The target is a helicase helix-turn-helix domain-containing protein from Clostridiaceae.

Target sequence: MAGEKRKKVIIDNETRKVDEIAIDMLKNNIKIDEVSKEIEVSISTILGYVTDYIKEFGENGFNINLNDFYNEEEEETILKAINKVGYEKISLIKKELPDYIKYEAIRAVILKEFFKA

Starting nanobody, numbered sequentially along its chain: QVQLVESGGGLVQAGGSLRLSCAASGRIPRFYTNGWFRQAPGKEREFVAVVDWSGTTTDYAHSVKGRFTISRDNAKNTVYLQMNSLKPEDTAVYYCAVLYPSGGSYIVEYWGQGTQVTVSS

The predicted pose of the binder on its target:
Amino acid sequence: MAGEKRKKVIIDNETRKVDEIAIDMLKNNIKIDEVSKEIEVSISTILGYVTDYIKEFGENGFNINLNDFYNEEEEETILKAINKVGYEKISLIKKELPDYIKYEAIRAVILKEFFKA
Amino acid sequence: QVQLVESGGGLVQAGGSLRLSCAASGRIPRFYTNGWFRQAPGKEREFVAVVDWSGTTTDYAHSVKGRFTISRDNAKNTVYLQMNSLKPEDTAVYYCAVLYPSGGSYIVEYWGQGTQVTVSS
Repeated sequence: MAGEKRKKVIIDNETRKVDEIAIDMLKNNIKIDEVSKEIEVSISTILGYVTDYIKEFGENGFNINLNDFYNEEEEETILKAINKVGYEKISLIKKELPDYIKYEAIRAVILKEFFKA
Repeated sequence: QVQLVESGGGLVQAGGSLRLSCAASGRIPRFYTNGWFRQAPGKEREFVAVVDWSGTTTDYAHSVKGRFTISRDNAKNTVYLQMNSLKPEDTAVYYCAVLYPSGGSYIVEYWGQGTQVTVSS
């Protein structure tokens, strides 16, 4: 005695990259912390995906409050570190900074510099 | 995209001075640095000078130290190269650049079109 409805097949494109999924969710106004939880990827990594997207395609209306990730003093300190070692390898930037400055702060500073460029 | 336009080149006698300017037509992320390169006839393009976005950290090629000064005016979005005590071997097309450090060297993100500097003896 069972009444079961057919479910739609959920996944048919396993080659789709996680960054493309994160970008699509952000463009649909899903908040970055919700994206992080849903796709099980850190906020720092998602900020990296957004940065790469903007570099390739230009700014496209992402709804992320970057000021939540750092204060003015941290921003200045991060920019000086980036000027020393470059922006490409975030682990090298992290090594130049006090331990309390998190990866997501570094990512957010880089991304803010590309927003409205 | 950013466009870089150099000006201030020309003909000058040895021992003279020139000031080059590089105006940017867009916002440049502050983690980039600005620099000058030059290319003499038959030679490869070579580094001349760099300055960070704050204007406080500079570096120079050995051949120009003490004679050239790089500076920037962020309000005008412009970078300068003051060239003093010019020598015939300074004759080149001078290019401004937007660049960043990578692995102990620099990667150039944007080049300007170049301005000719000719130093006569």

All structures and binding outcomes here were predicted by computation, and none came from an assay.

The first step made the swaps Y32->M and Y100->E in the starting binder. Both tyrosines had rested against the target's Y87, and Y100 also touched and hydrogen-bonded to its E88. The variant's predicted affinity fell far below that of the start, and no reliable bound structure emerged. Removing both rings probably left Y87 poorly covered, while glutamate would have faced a like charge at E88.

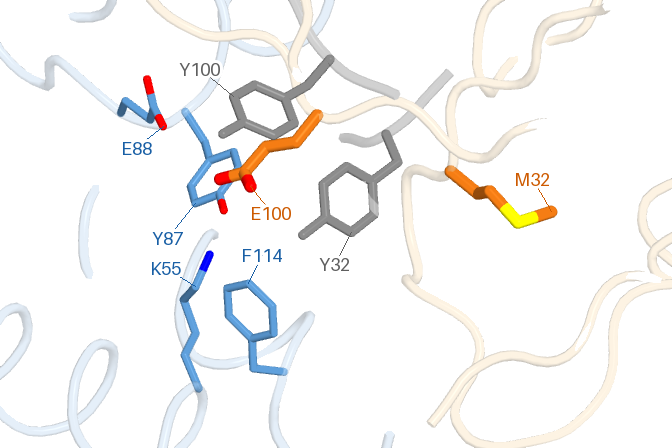
Y100->E and Y32->M laid onto the earlier pose near target Y87 and E88, with old side chains gray, new ones orange and target residues blue. These views use one predicted model apiece and draw its polar contacts as dashes; some don't hold up in repeat predictions, and the text doesn't count them.

Next came R27->F and I107->M. The binder's R27 had lain against target E113, forming a salt bridge and a hydrogen bond to its backbone, while I107 only grazed E88. The pair greatly weakened predicted binding and left the binder's placement uncertain. Phenylalanine can supply neither of arginine's polar bonds, a plausible cause.

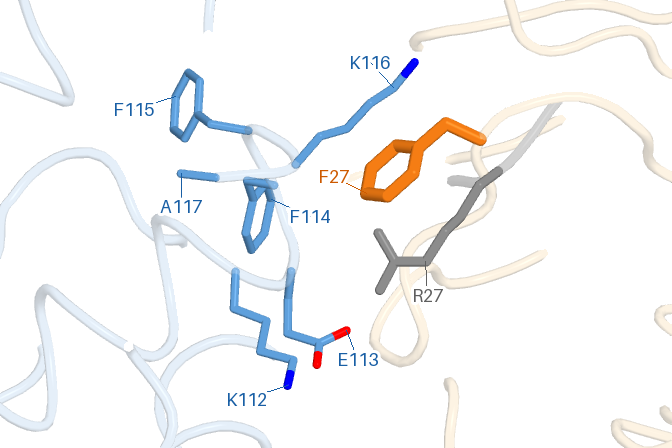
R27->F near target E113 and F114.

The following step combined P101->S with I107->H. In the binder's CDR3 loop, P101 had fitted against target K84, V85 and G86, and I107 sat at the edge of E88. For predicted binding, the combination was strongly detrimental, with no dependable pose. Serine may have loosened a loop that proline held in shape, though histidine could also have been responsible.

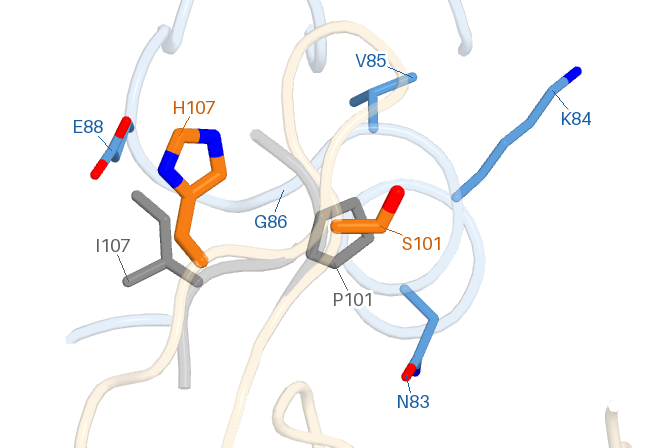
P101->S and I107->H near target K84, V85, G86 and E88.

Then Y32->F was paired with I107->V, changing the binder's ring against target Y87 and its marginal contact with E88. Predicted affinity rose above the start, and this variant became the working design. F32 reached the target's F114 as well as Y87, while V107 made no lasting contact. Elsewhere, the binder's R27 lost its close fit against E113, and R30 lost L79 and a backbone hydrogen bond to N83. The wider aromatic contact may have outweighed those losses.

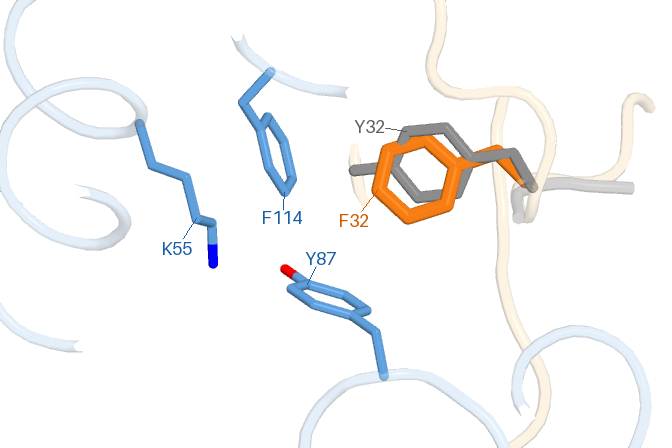
Y32->F near target Y87 and F114.

On that background came F31->V and P101->W. The binder's F31 had nestled among target I82, Y87, I110, E113 and F114, and P101 now touched V85 and G86. The swaps improved predicted binding and were carried forward. V31 kept the same neighbors and added a backbone hydrogen bond to N83, whereas W101 touched only V85. The binder's R30 regained L79 and N83, and its T33 also met N83. Perhaps the smaller valine let CDR1 settle more closely into this largely hydrophobic patch.

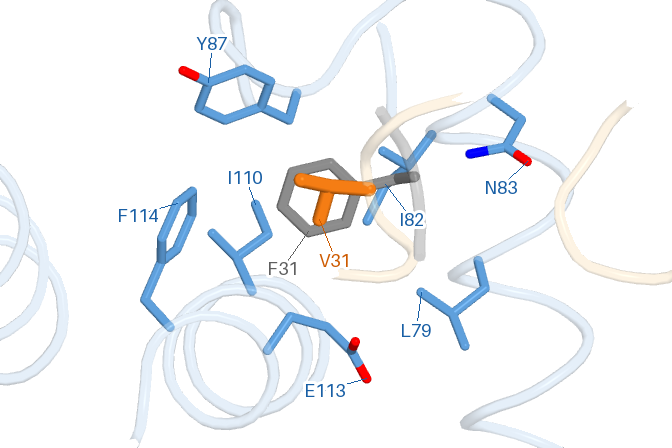
F31->V near target I82, N83, Y87, I110 and F114.

The next step brought R30->E, F32->L and T57->S. The binder's R30 had formed salt bridges with target E75 and E113, leaned on L79 and made backbone hydrogen bonds with N83 and E113. F32 lay against Y87 and F114, and T57 had no stable partner. The set was highly detrimental to predicted binding, and no convincing complex formed. A negative charge between target glutamates was the likeliest problem, with the lost ring another candidate.

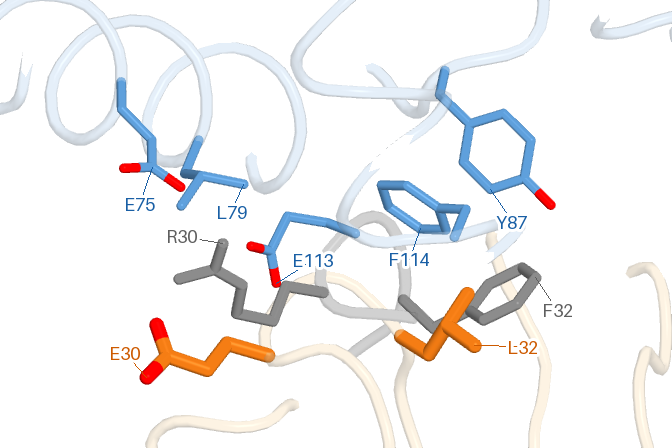
R30->E and F32->L near target E75, E113, Y87 and F114.

R27->E, R30->K and T56->S followed. The binder's arginines had both paired with target E113, R30 also with E75, and T56 had brushed K80. Predicted affinity decreased relative to the working design. E27 formed a salt bridge with the target's K116 instead, and S56 hydrogen-bonded to K80. K30 kept the backbone bonds and the fit against L79 but made no salt bridges, and the binder's P29 lost F114. Lysine apparently could not reproduce the pairing of arginine's broad charged tip.

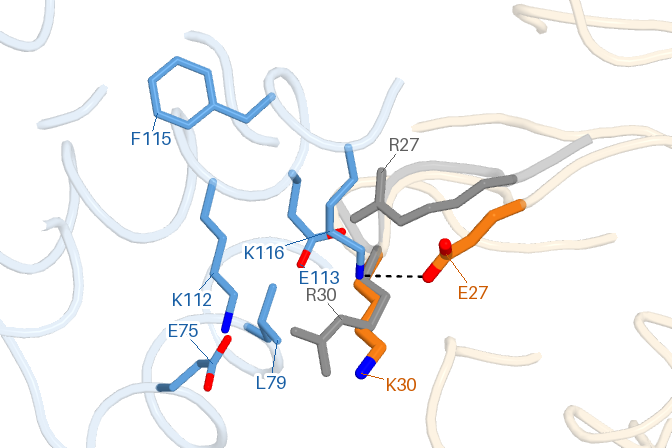
R30->K and R27->E near target E75, E113 and K116.

Another step tried F32->Y and W53->Y. The binder's F32 had touched target Y87 and F114, while W53 lay on E76 and L79 with a backbone hydrogen bond to N83. Together they had essentially no effect on predicted binding, and the working design stayed. Y32 kept the same partners, and Y53 traded E76 for K80 and closer contact with N83. Both sites seemed to tolerate a different aromatic ring, although opposing effects could have canceled.

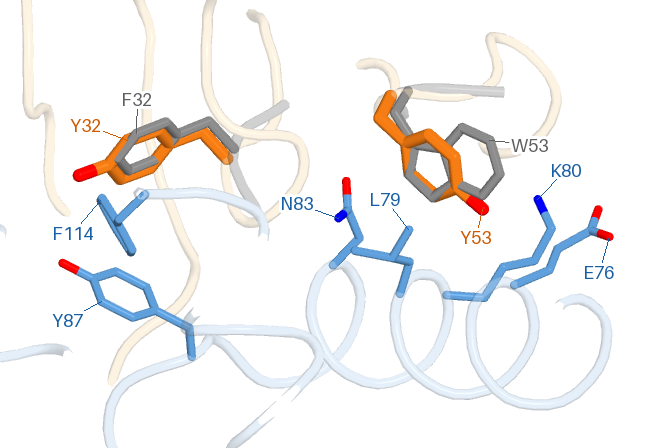
W53->Y and F32->Y near target L79, K80, N83, Y87 and F114.

Y100->E was then combined with S102->H. The binder's Y100 had covered target Y87, and both old residues hydrogen-bonded to E88. For predicted binding, this was severely detrimental, and the pose could not be trusted. As in the first step, an acid replaced a hydrogen-bond donor beside E88, which probably brought repulsion.

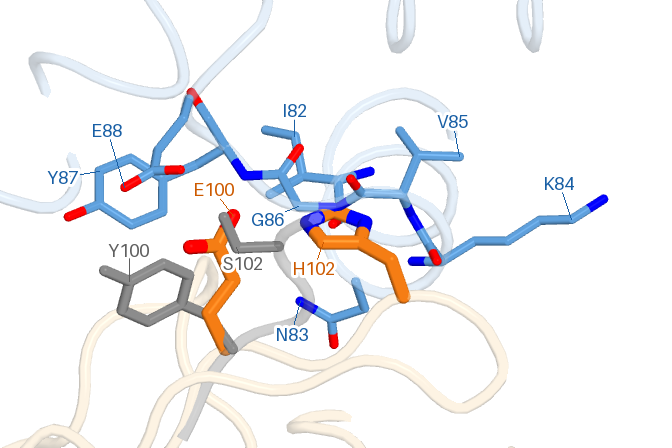
Y100->E and S102->H laid onto the earlier pose near target Y87 and E88.

Next were P29->N, T33->I and Y100->R. The binder's P29 had rested on target E113 and F114, T33 on N83, and Y100 on Y87 and E88. Predicted affinity dropped far below the working design, and the binder shifted position. R100 still touched Y87 and formed a salt bridge with E88, and I33 kept N83, but both N29 and F32 were out of contact with F114. The new charge pair apparently could not make up for the poorer hydrophobic fit.

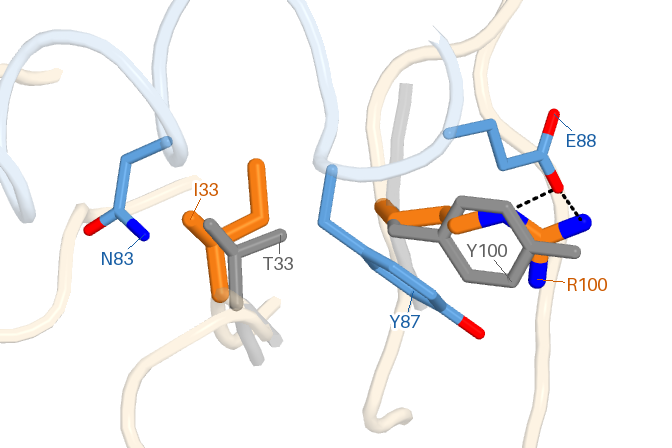
Y100->R and T33->I near target N83, Y87 and E88.

The step after that made R27->E, R30->L and Y100->V, replacing the binder's links to target E75 and E113 and its ring beside Y87 and E88. These swaps sharply weakened predicted binding, leaving no credible docking arrangement. Salt bridges and aromatic contact were presumably lost together, so no single swap could be blamed.

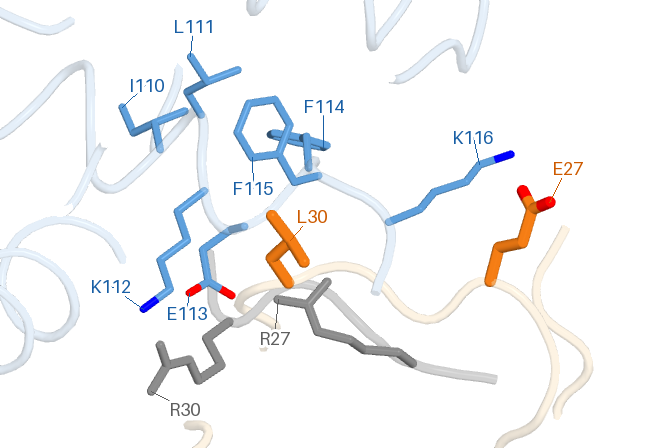
R30->L and R27->E laid onto the earlier pose near target E113.

S54->R was then tried with Y100->R. The binder's S54 had only skimmed target K80, while Y100 engaged Y87 and E88. The pair was very detrimental to predicted binding, with no well-defined complex. R54 would have put positive charge near K80, and arginine may again have been a poor substitute for the tyrosine ring.

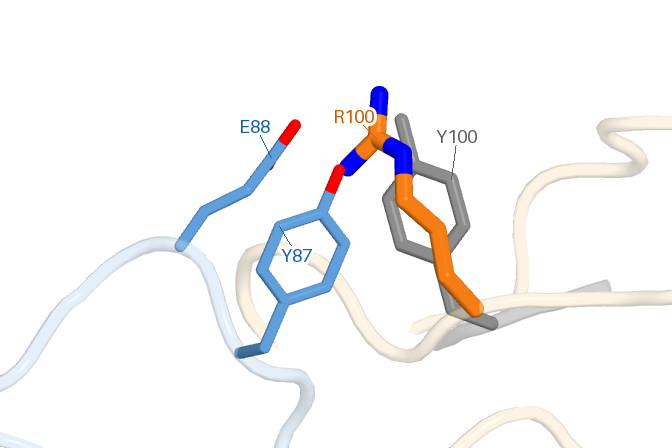
Y100->R laid onto the earlier pose near target Y87 and E88.

Then came W53->Y and T57->D in the binder's CDR2. W53 had contacted target E76, L79 and N83, while T57 had no steady partner. Predicted affinity increased, making this the working design. Y53 lay against L79, K80 and N83, and D57 formed a salt bridge with K80. Because Y53 had made the same contacts in an earlier neutral variant, the new charge pair was the likelier source of the gain, though it was never tested alone.

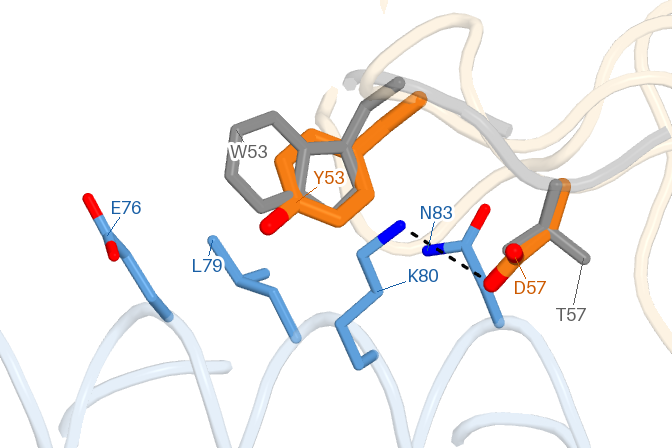
W53->Y and T57->D near target L79, K80 and N83.

R30->G and D52->G followed. The binder's R30 had bridged target E75 and E113, and D52 had paired with K80 and touched N83. The swaps weakened predicted binding drastically, and the binder found no reliable position. Glycine has no side chain to keep those salt bridges, and it may also have made both loops floppier.

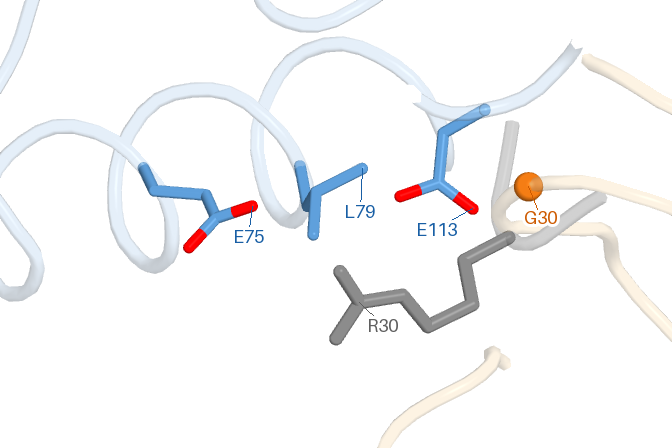
R30->G laid onto the earlier pose near target E75, L79 and E113.

The next pair was Y53->Q and Y100->M. The binder's Y53 had lain along target L79, K80 and N83, and Y100 against Y87 and E88. For predicted binding, the pair was strongly detrimental, and the pose was unresolved. Flexible chains probably could not replace the broad, rigid faces of the rings, and methionine could not donate a side-chain hydrogen bond to E88.

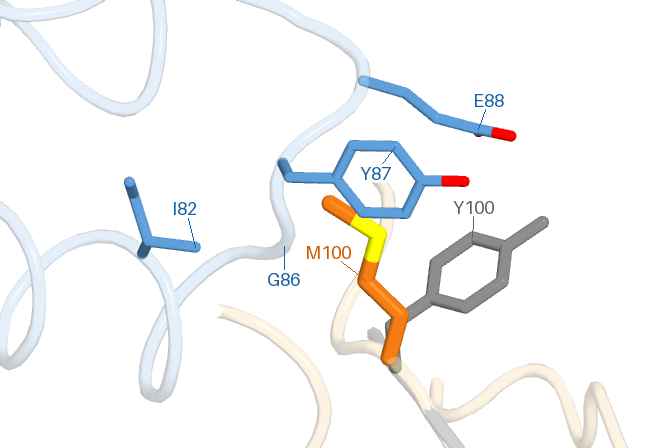
Y100->M laid onto the earlier pose near target Y87 and E88.

A further step made L99->A, W101->P and V107->K in the binder's CDR3. Of the old residues, only W101 had a steady contact, with target V85. Predicted affinity rose relative to the working design, and all three swaps were kept. The restored proline fitted against K84, V85 and G86, K107 formed a salt bridge with E88, and A99 remained without a partner. The binder's Y53 gained a hydrogen bond to E76 but lost K80 and its backbone bond to N83. Either the loop's fit or the new charge pair could explain the gain.

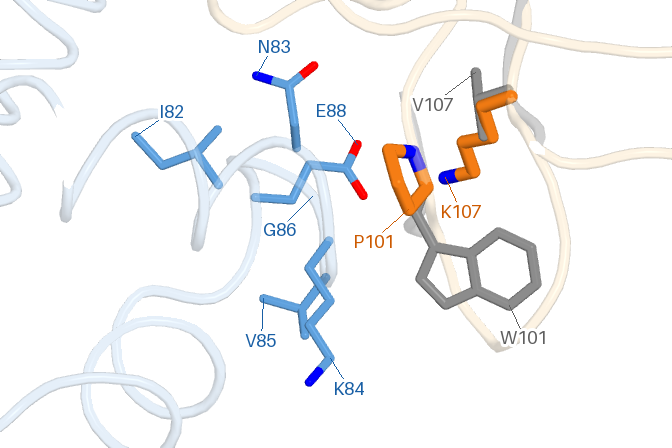
W101->P and V107->K near target K84, V85, G86 and E88.

V31->F, D52->S and T56->D came next. The binder's V31 had occupied the patch around target I82, Y87, I110 and F114, D52 had paired with K80 and touched N83, and T56 now hydrogen-bonded to K80. The swaps greatly weakened predicted binding. F31 additionally reached L79, but neither S52 nor D56 held onto the target. The binder's R30 lost its backbone bond to N83, and Y53 lost E76 and L79. A loosened grip on K80 probably contributed, and an acid merely placed nearby did not restore it.

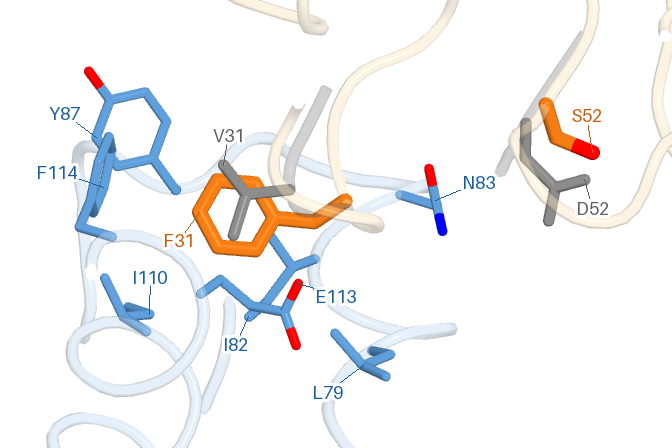
V31->F and D52->S near target L79, I82, N83 and F114.

Then R27->V was paired with Y53->L. The binder's R27 had bonded to target E113, while Y53 hydrogen-bonded to E76 and rested on L79 and N83. The combination was highly detrimental to predicted binding and gave no trustworthy structure. Neither nonpolar replacement could supply the old side-chain bonds to the glutamates, a likely reason.

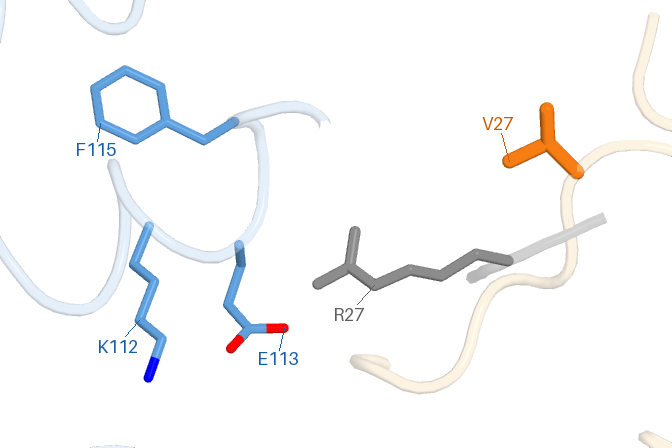
R27->V laid onto the earlier pose near target E113.

R27->Q and V31->F were also tried, changing a binder salt bridge to target E113 and the residue in the I82 patch. Predicted affinity fell far below the working design. Q27 only brushed the target's K116. F31 again reached L79, and the binder's R30 again lost its backbone bond to N83, while D52 let go of K80 and N83. The larger ring may have displaced its neighbors, but the missing salt bridge could have mattered as much.

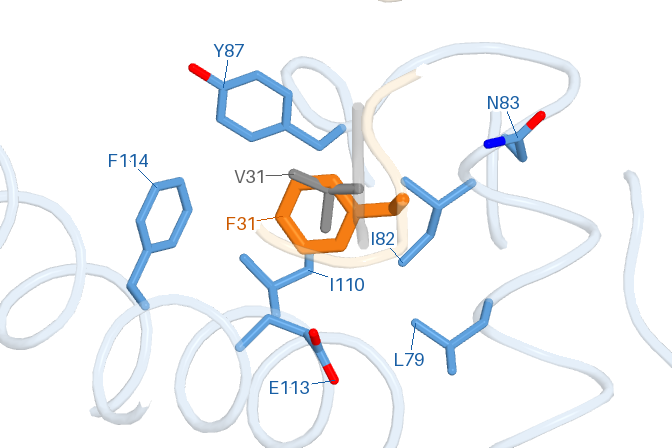
V31->F near target L79, I82, N83 and F114.

The best design overall carried F31->V, Y32->F, W53->Y, T57->D, L99->A and I107->K. Its predicted binding was far better than that of the start, and its interface was modelled with confidence.

Final sequence: QVQLVESGGGLVQAGGSLRLSCAASGRIPRVFTNGWFRQAPGKEREFVAVVDYSGTDTDYAHSVKGRFTISRDNAKNTVYLQMNSLKPEDTAVYYCAVAYPSGGSYKVEYWGQGTQVTVSS

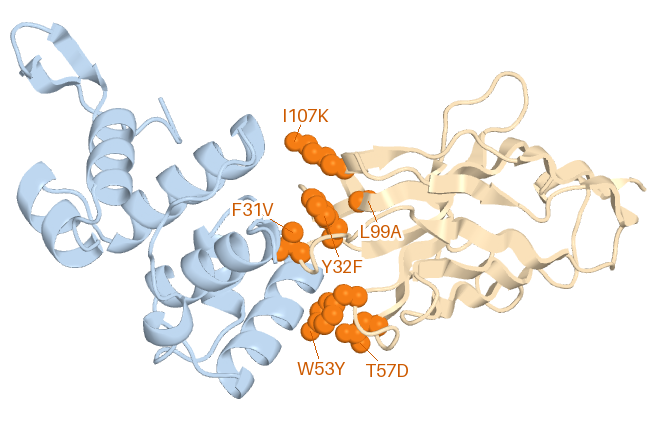
The whole final complex, with the target pale blue, the binder pale orange and side chains that differ from the start as orange spheres.

For this target, the predictions favor a hydrophobic center surrounded by matched charges, with the caution that swaps were always tested in groups. In CDR1, they favor a compact valine at binder position 31 among target I82, Y87, I110 and F114, flanked by proline at 29 and an aromatic ring at 32. Arginines at 27 and 30 suit the target's E113 and E75. In CDR2, aspartates at 52 and 57 complement target K80, with an aromatic residue at 53 against L79. In CDR3, the favored arrangement is tyrosine at 100 against target Y87 and E88, proline at 101 along K84 to G86, and serine at 102 and lysine at 107 bonding to E88.

The predictions argue against replacing R27, R30, D52 or Y100 in the binder, since every variant that did so fared worse, even with lysine at 30. They also disfavor removing the ring at 32 or 53, returning to bulk at 31, and placing like charges beside the target's E88, E113 or K80.